# A nanobody against a Nakamurella nucleotide pyrophosphohydrolase

Target, a nucleotide pyrophosphohydrolase from Nakamurella: MITPHTSGPGPQIDAFTGRLRAWPVSSWRHGDRAARTRRALQELADLAAPQPGEHPVPDLGAHVLADQLVVLVRAARDAGVEEDRLAGLLDALAGDLGLRR

Starting binder, a 124-residue nanobody (VHH): EVQLVESGGGVVQPGGSLRLSCAASGFTFSSYSMYWYRQAAGIERELIASINTGGSTYYADSVKGRFTISRDNSENTMYLQMNSLRAEDTGLYYCVKVTFEFRGGVFSRSDEHWGQGTLVTVSS

Computed backbone of the complex, before any changes:
Amino acid sequence: MITPHTSGPGPQIDAFTGRLRAWPVSSWRHGDRAARTRRALQELADLAAPQPGEHPVPDLGAHVLADQLVVLVRAARDAGVEEDRLAGLLDALAGDLGLRR
Amino acid sequence: EVQLVESGGGVVQPGGSLRLSCAASGFTFSSYSMYWYRQAAGIERELIASINTGGSTYYADSVKGRFTISRDNSENTMYLQMNSLRAEDTGLYYCVKVTFEFRGGVFSRSDEHWGQGTLVTVSS
């Protein structure tokens, strides 16, 4: 059951991606954060893609990861992916990055 | 039309300082990451610094600790403060806007705009 209301996950998604855009490159290089983020980028690309097949997201360096995430979240939204599904994927990523309990 | 205009280049002695400016128009400046590249004679253009919409910065190792990138979104302007300049910093400095897209299942650089550049000469 999806309840329309005043503060759905859209603003929380945008706040999270905005938070990651503020990360210095050194934070991305900690542990396997970059690799986990690239996996999330690939999941978004697969969800957003108009057709089956491989949709590789290129490795453009750690300083570009957050920009890639914003683009792919937008692409997934434009493809009709539900906000709750996007929020779930990003919540899992936040856990992978050590940003929530 | 996207326009990027660099200024502030000039001739300085080693150890000197310059501050470059990039005036942007034709797009919502605050919504884009911005980049400084430089090009020395006979060398490929080199990314030296970037600043994203949240203010997070990146520096190439060759300039880290000496250069500081900043932006003023109310003035649609990006800056590069260059301190402790060296002969190898001589080159043409460009500000650059890069846009990414995901279309038809392909992730790519969609739109790339370069200024005309401003010349920095560090004479020994």
């Amino acid at each position: 059951m999806i309840t329309p209301h005043t503060s759905g996950p859209g603003p929380q998604i945008d706040a999270f991606t905005g938070r990651l855009r503020a990360w210095p490159v050194s934070s991305w290089r900690h542990g396997d954060r970059a690799a986990r983020t690239r996996r999330a980028l690939q999941e978004l690309a697969d969800l957003a893609a108009p057709q089956p097949g491989e949709h590789p997201v290129p490795d453009l360096g750690a300083h570009v990861l957050a920009d890639q995430l914003v683009v792919l979240v937008r692409a997934a939204r434009d493809a009709g992916v539900e906000e709750d599904r996007l929020a779930g994927l990003l919540d899992a990523l936040a856990g992978d990055l050590g940003l929530r309990r | 039309e996207v326009q990027l205009v660099e200024s502030g280049g000039g001739v300085v002695q080693p150890g000197g300082s310059l501050r470059l400016s990039c005036a942007a128009s034709g797009f919502t400046f605050s919504s884009y990451s911005m980049y400084w590249y430089r090009q020395a004679a006979g060398i490929e253009r080199e990314l030296i610094a970037s600043i994203n919409t949240g203010g997070s910065t990146y520096y190439a190792d060759s300039v880290k600790g000496r250069f500081t990138i900043s932006r003023d979104n109310s003035e649609n302007t990006m800056y590069l403060q260059m301190n402790s300049l060296r002969a190898e910093d001589t080159g043409l400095y460009y500000c650059v806007k890069v846009t990414f897209e995901f279309r038809g299942g392909v992730f790519s650089r969609s739109d790339e705009h370069w200024g005309q550049g401003t010349l920095v000469t560090v004479s020994s």

Every structure and outcome here is a computational prediction, and none comes from an assay. Numbering runs sequentially along each chain, with no antibody scheme.

The site combines helical surfaces of the target with neighbouring loops. In the binder's CDR1, S33 hydrogen-bonds to target D67. In CDR2, N52 and S56 hydrogen-bond to the target backbone at R21 and W23 respectively, while T53 rests against target R21 and Y58 against target H63.

In CDR3, F100 lies on target L60, V64 and D67; F102 on target A45, A48, A49, L72 and A75; and F107 on target P58, Q68, V71 and L72. The backbone of binder G105 hydrogen-bonds to target H55.

Each candidate is made from the running best, initially the starting binder, and compared with it.

## CDR2 and the target backbone

For S56->R, the predicted affinity is flagged as down. Serine offers a short hydroxyl to the backbone of target W23, whereas the arginine candidate cannot be placed reliably on the target. A long, charged side chain may be hard to accommodate so near the backbone.

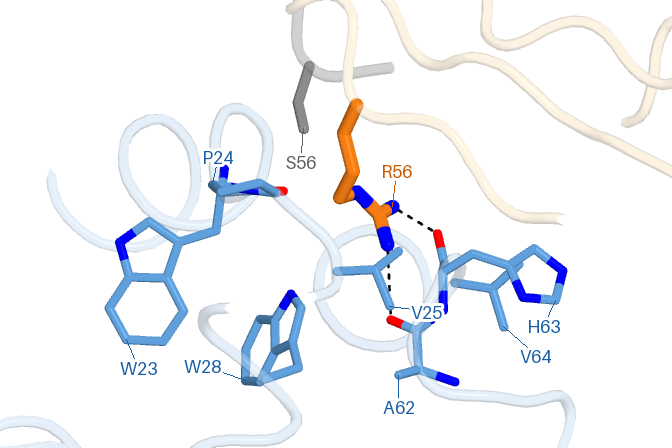
S56->R near target W23, P24 and V25, with the old side chain in gray, the new one in orange and target residues in blue. Each close-up shows one of several predicted models, with close polar atoms joined by dashes; only those that persist from model to model count as bonds in the text.

Next is N52->D, and the predicted verdict is a loss. Asparagine hydrogen-bonds to the backbone of target R21, and with aspartate no dependable complex emerges. The two are similar in size, so the likely cost is exchanging an amide that can donate a hydrogen bond for a charged carboxylate that cannot.

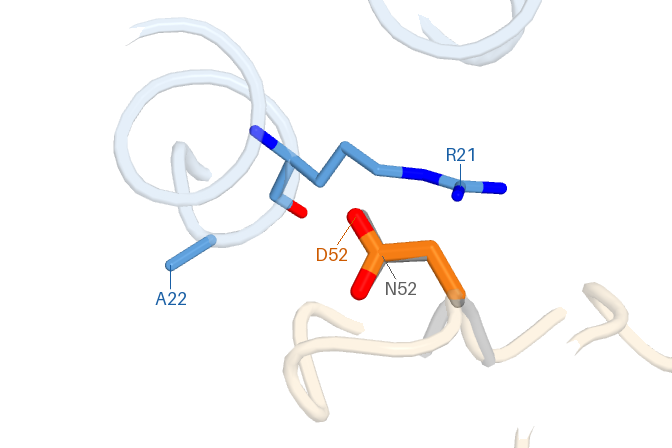
N52->D laid onto the earlier design's pose, beside target R21 and A22.

The computed binding change for N52->K, F100->I and F102->M together is a large decrease. The substitutions replace the amide that bonds to target R21 and the rings lying around target V64 and A48. The binding arrangement becomes uncertain, and the loss cannot be assigned to any one of them.

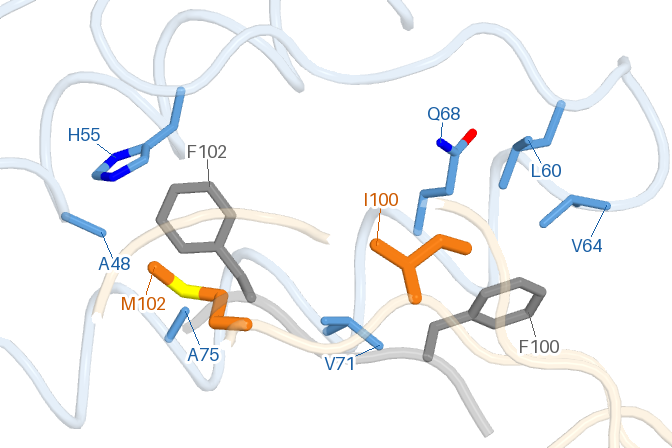
F100->I and F102->M among target A48, H55, L60, V64 and A75.

The S56->T candidate is predicted to bind about as well as the running best, which keeps its serine. Threonine hydrogen-bonds to the backbone of target A22 instead of W23, and leans against target W23 and P24. A small hydroxyl side chain seems to suit this spot, with no evident benefit from the added methyl.

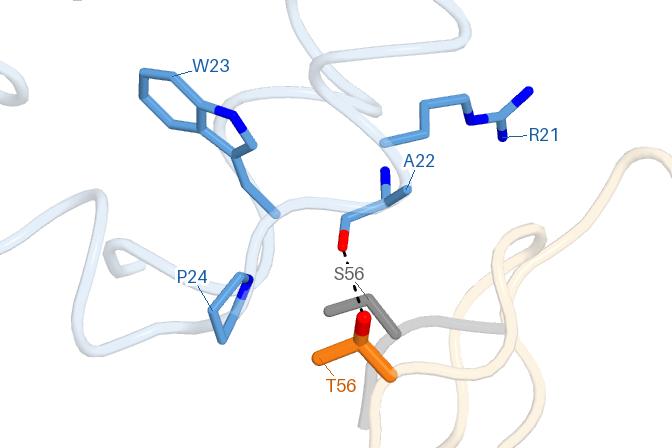
S56->T alongside target R21, A22, W23 and P24.

## CDR3 and the flanks of CDR1 and CDR2

If you make E101->S and D111->A, predicted binding goes up, and this candidate becomes the running best. Binder position 101 only grazes target V71 before and after, and position 111 has no lasting target contact in either form. The contacts do not explain the gain. Removing negative charge might help the loop's shape or the overall electrostatics, but neither substitution is tested alone.

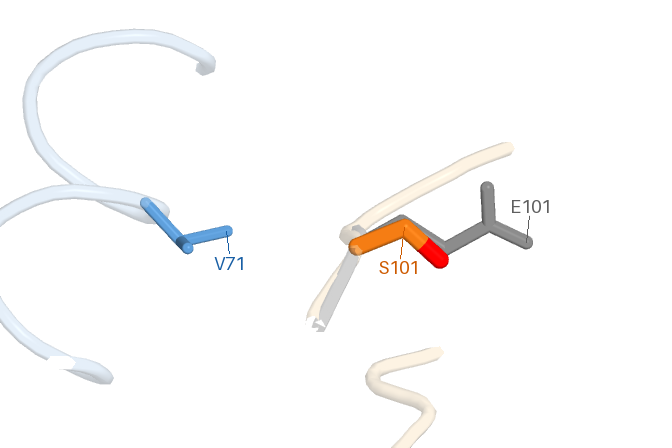
E101->S near target V71.

Swapped into the running best, G54->N and S56->D severely impair predicted binding. Binder G54 skims target R21 and A22, while S56 here bonds to the backbone of target W23 and V25 and touches P24. The candidate has no trustworthy placement. Added bulk at 54 could crowd the target, and aspartate at 56 lacks serine's donor, so either or both may be responsible.

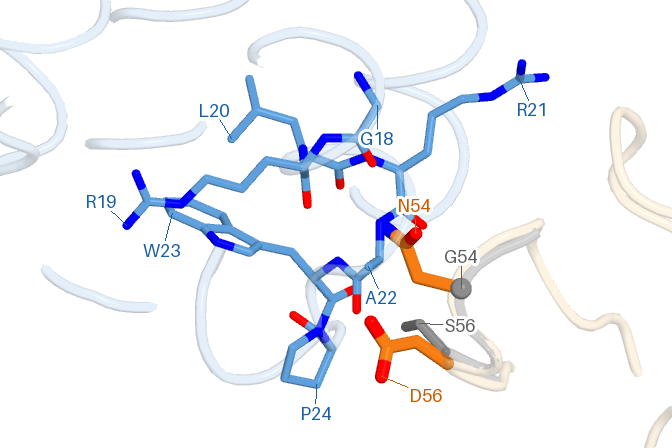
G54->N and S56->D laid onto the earlier design's pose, near target R21, A22, W23 and P24.

For S31->D, the predicted affinity reads as flat, and the running best is unchanged. The backbone of binder S31 hydrogen-bonds to target R21, whereas D31 keeps no consistent contact. That bond apparently contributes little, or its loss is offset by something the contacts do not show.

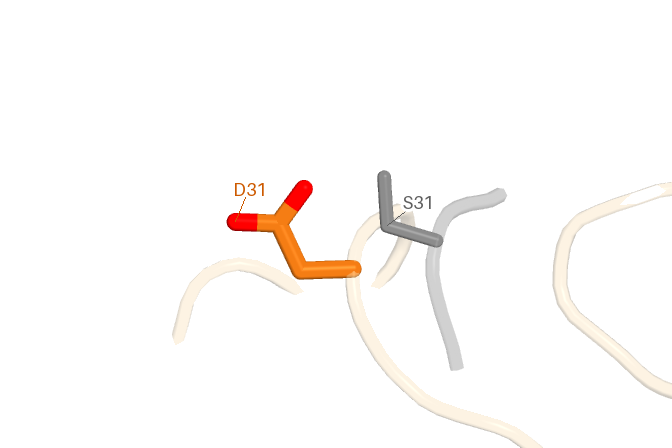
S31->D, with no target residue close enough to be drawn.

Next come F107->V and R109->I, and the computed verdict is a loss. Binder F107 spans target P58, Q68, V71 and L72, while valine reaches target V57 and L72. Binder R109 rests on target L60, a contact isoleucine does not keep.

New contacts appear elsewhere, with binder L47, N52 and F100 meeting target H63, A22 and Q68 respectively, but they do not compensate. Losing the broad ring is a plausible cause, although the change at 109 may share the blame.

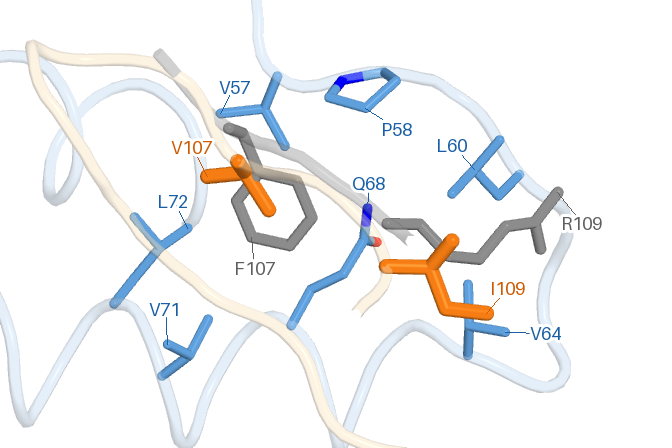
F107->V and R109->I with target V57, P58, L60, Q68, V71 and L72.

The modelled binding change for S108->Y is a decrease. Neither serine nor tyrosine holds a contact with the target, so the interface offers no direct explanation. A bulky ring next to binder F107 might disturb the conformation of CDR3.

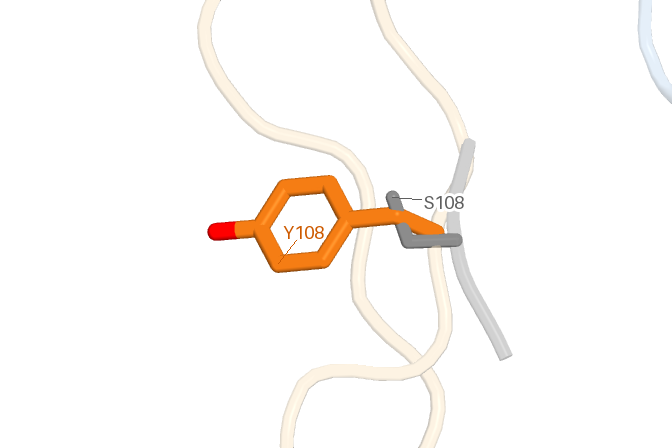
S108->Y, with no target residue near enough to appear.

The candidate carrying S31->D, V98->I and R103->S is predicted to be a stronger binder than the running best, and replaces it. Binder position 31 trades its backbone hydrogen bond to target R21 for a glancing touch. Positions 98 and 103 have no regular target partner before or after, and binder F100 loses its contact with target D67.

None of this clearly accounts for the gain. Since S31->D alone is neutral, the benefit probably involves one or both of the other substitutions, perhaps in combination with it.

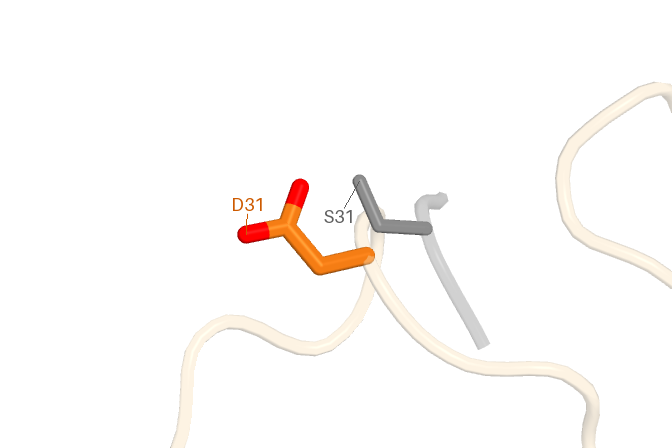
S31->D in the combined candidate, with no target residue within drawing range.

## CDR2 around target R21 and H63

If you make N52->Q, T53->W and G105->T, expected binding drops sharply. In the running best, binder N52 and T53 both hydrogen-bond to target R21, and G105 brushes target A49, P50 and H55. The candidate yields no convincing complex. Each substitution adds bulk close to the target, which suggests crowding without showing where.

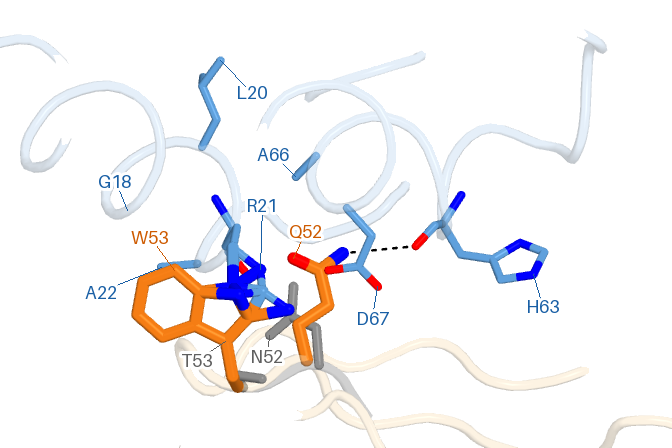
N52->Q and T53->W near target R21, A22, H63 and D67.

Introduced into the running best, S50->N and S56->V weaken predicted binding. Binder position 50 stays in marginal contact with target H63. Valine at 56 sits against target A22, W23 and P24, but gives up serine's hydrogen bond to the W23 backbone. The similarly shaped threonine is tolerated earlier, which points to the missing hydroxyl, though an effect of S50->N cannot be excluded.

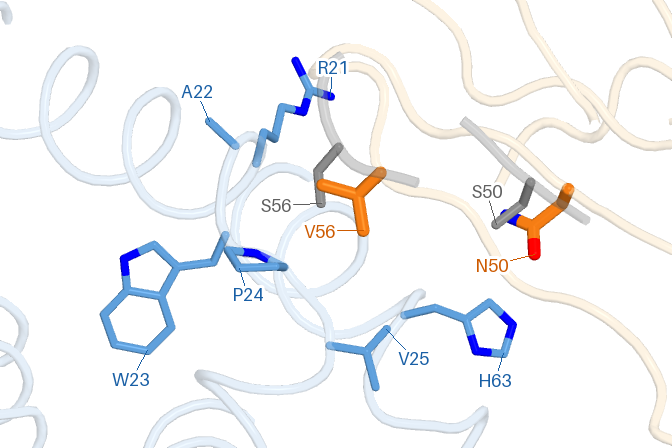
S50->N and S56->V with target A22, W23, P24 and H63.

For N52->T, the predicted affinity is flagged as up, and the candidate becomes the running best. Threonine hydrogen-bonds to the backbone of target R21 just as asparagine does, so the contacts alone do not explain the improvement. Its shorter, branched side chain may present a neutral donor with less flexibility to lose on binding.

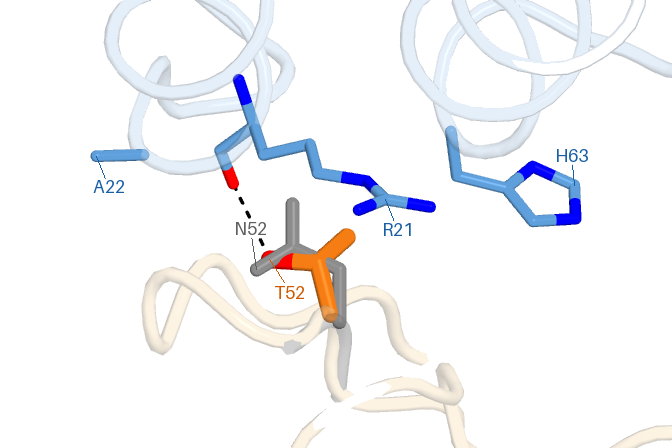
N52->T beside target R21, A22 and H63.

Next is T52->E, and the predicted verdict is a loss. The hydrogen bond to the backbone of target R21 disappears, and glutamate brings its negative charge close to target D67. A lost donor and charge repulsion probably both count, consistent with the earlier result for aspartate here.

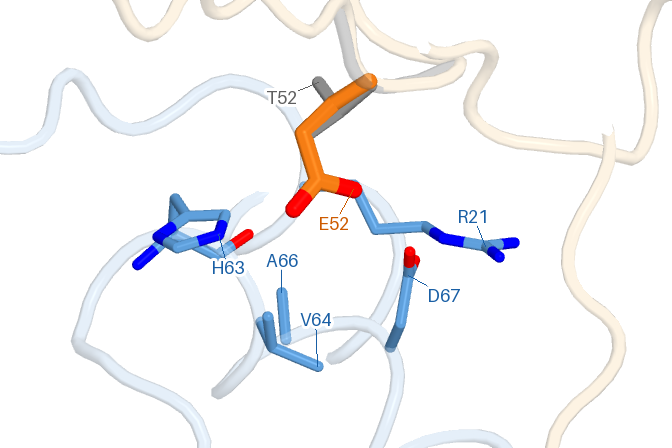
T52->E near target R21, H63 and D67.

## The aromatic contacts and CDR1

The computed binding change for T53->Y with F102->H is a large decrease. Binder T53 lies against target R21, and F102 nestles among target A45, A48, A49, H55, L72 and A75. The candidate's position on the target is unresolved. Histidine is probably too polar for this largely hydrophobic patch, and tyrosine may be too large at 53, but their effects are not separated.

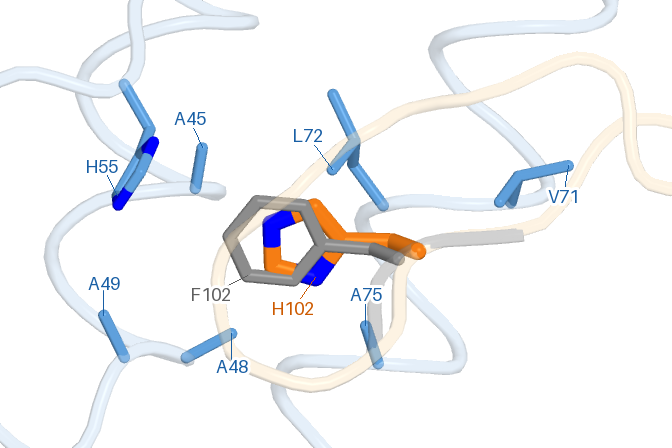
F102->H among target A45, A48, A49, H55, L72 and A75.

The candidate with S50->E, Y58->S and F107->M is predicted to be a far weaker binder than the running best. It adds a charge at the edge of target H63, removes the ring resting on target V25 and H63, and replaces the ring covering target V57, P58, Q68, V71 and L72. No reliable arrangement results. Loss of aromatic packing is a reasonable inference, though the new charge could also matter.

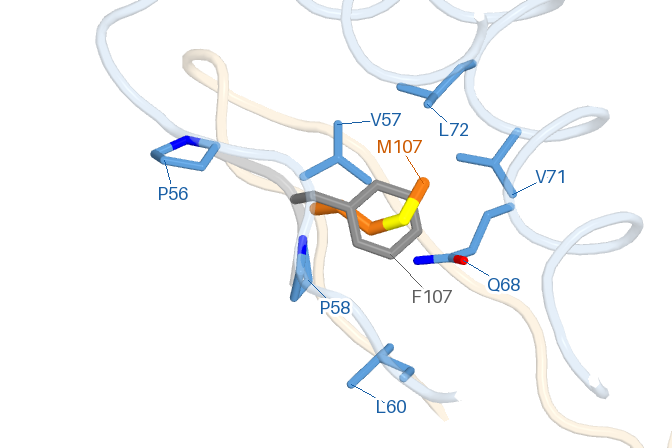
F107->M with target V57, P58, Q68, V71 and L72.

If you make F102->W, modelled binding goes down. Tryptophan still meets target A45, A48, H55, L72 and A75, but loses phenylalanine's contact with target A49. The patch seems to reward a particular fit, so a larger aromatic surface is no advantage.

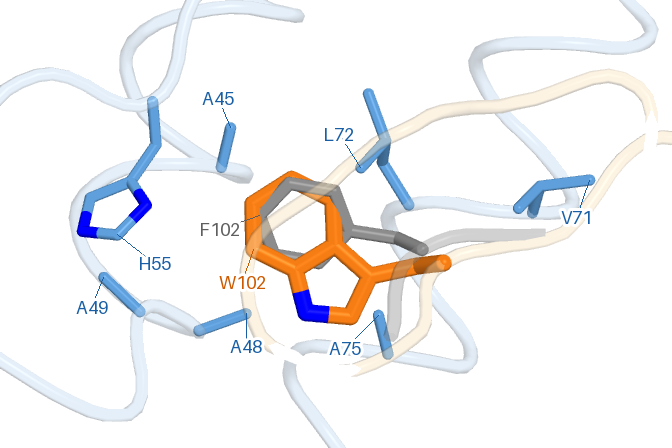
F102->W among target A45, A48, A49, H55, L72 and A75.

Placed in the running best, S33->R greatly impairs predicted binding. Serine hydrogen-bonds to target D67, and the arginine candidate cannot be positioned with any certainty. Arginine could in principle pair with aspartate, but a gap that serine already bridges probably leaves it too little room.

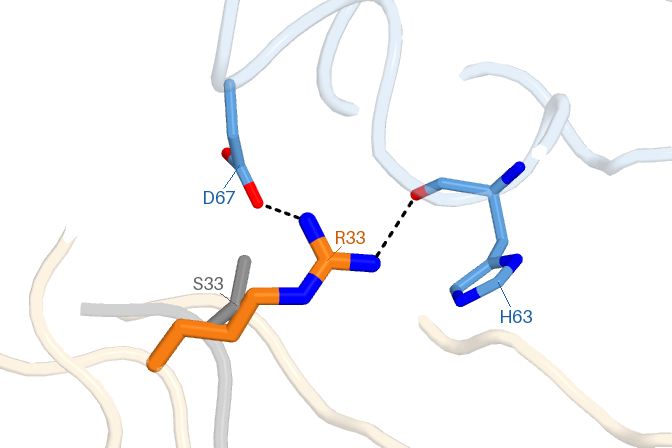
S33->R near target H63 and D67.

## The whole interface

The best design overall carries S31->D, N52->T, V98->I, E101->S, R103->S and D111->A. It is predicted to bind far better than the starting nanobody, and its interface is modelled with confidence.

Final sequence: EVQLVESGGGVVQPGGSLRLSCAASGFTFSDYSMYWYRQAAGIERELIASITTGGSTYYADSVKGRFTISRDNSENTMYLQMNSLRAEDTGLYYCVKITFSFSGGVFSRSAEHWGQGTLVTVSS

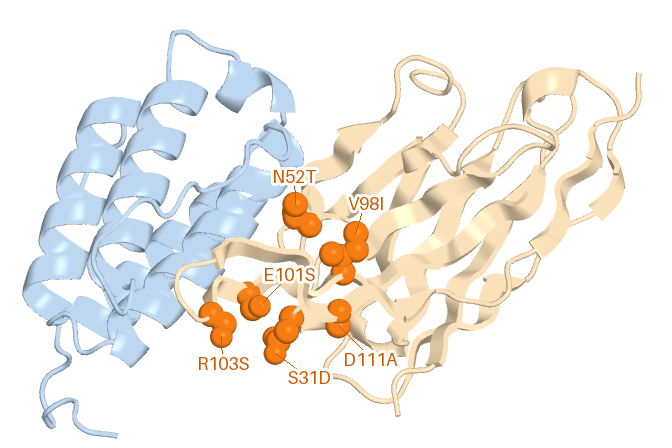
The whole final complex, with the target in pale blue, the binder in pale orange and the side chains that differ from the start as orange spheres.

The predictions favor aromatic packing on the target's hydrophobic surfaces: binder F100 on target L60 and V64, F102 in the alanine-rich patch, and F107 across target V57, P58, Q68, V71 and L72. Binder Y58 and framework L47 add packing at target H63. Every candidate that replaces one of these rings fares worse, although only F102 is tested alone, where phenylalanine beats tryptophan.

On the polar side, the predictions favor small, neutral hydrogen-bond donors: serine at binder 33 for target D67, threonine at 52 for the backbone of target R21, and serine or threonine at 56 for the backbone around target A22 and W23. Long or charged side chains are disfavored at these positions, and candidates that enlarge binder T53, G54 or G105 also fare badly, though always alongside other changes.

Positions with little target contact remain worth varying, since the grouped substitutions there bring predicted gains, but tyrosine at 108 shows that they can also cost binding. Overall, the predictions favor keeping the aromatic contacts intact and avoiding added bulk or charge where the binder approaches the target's backbone and D67.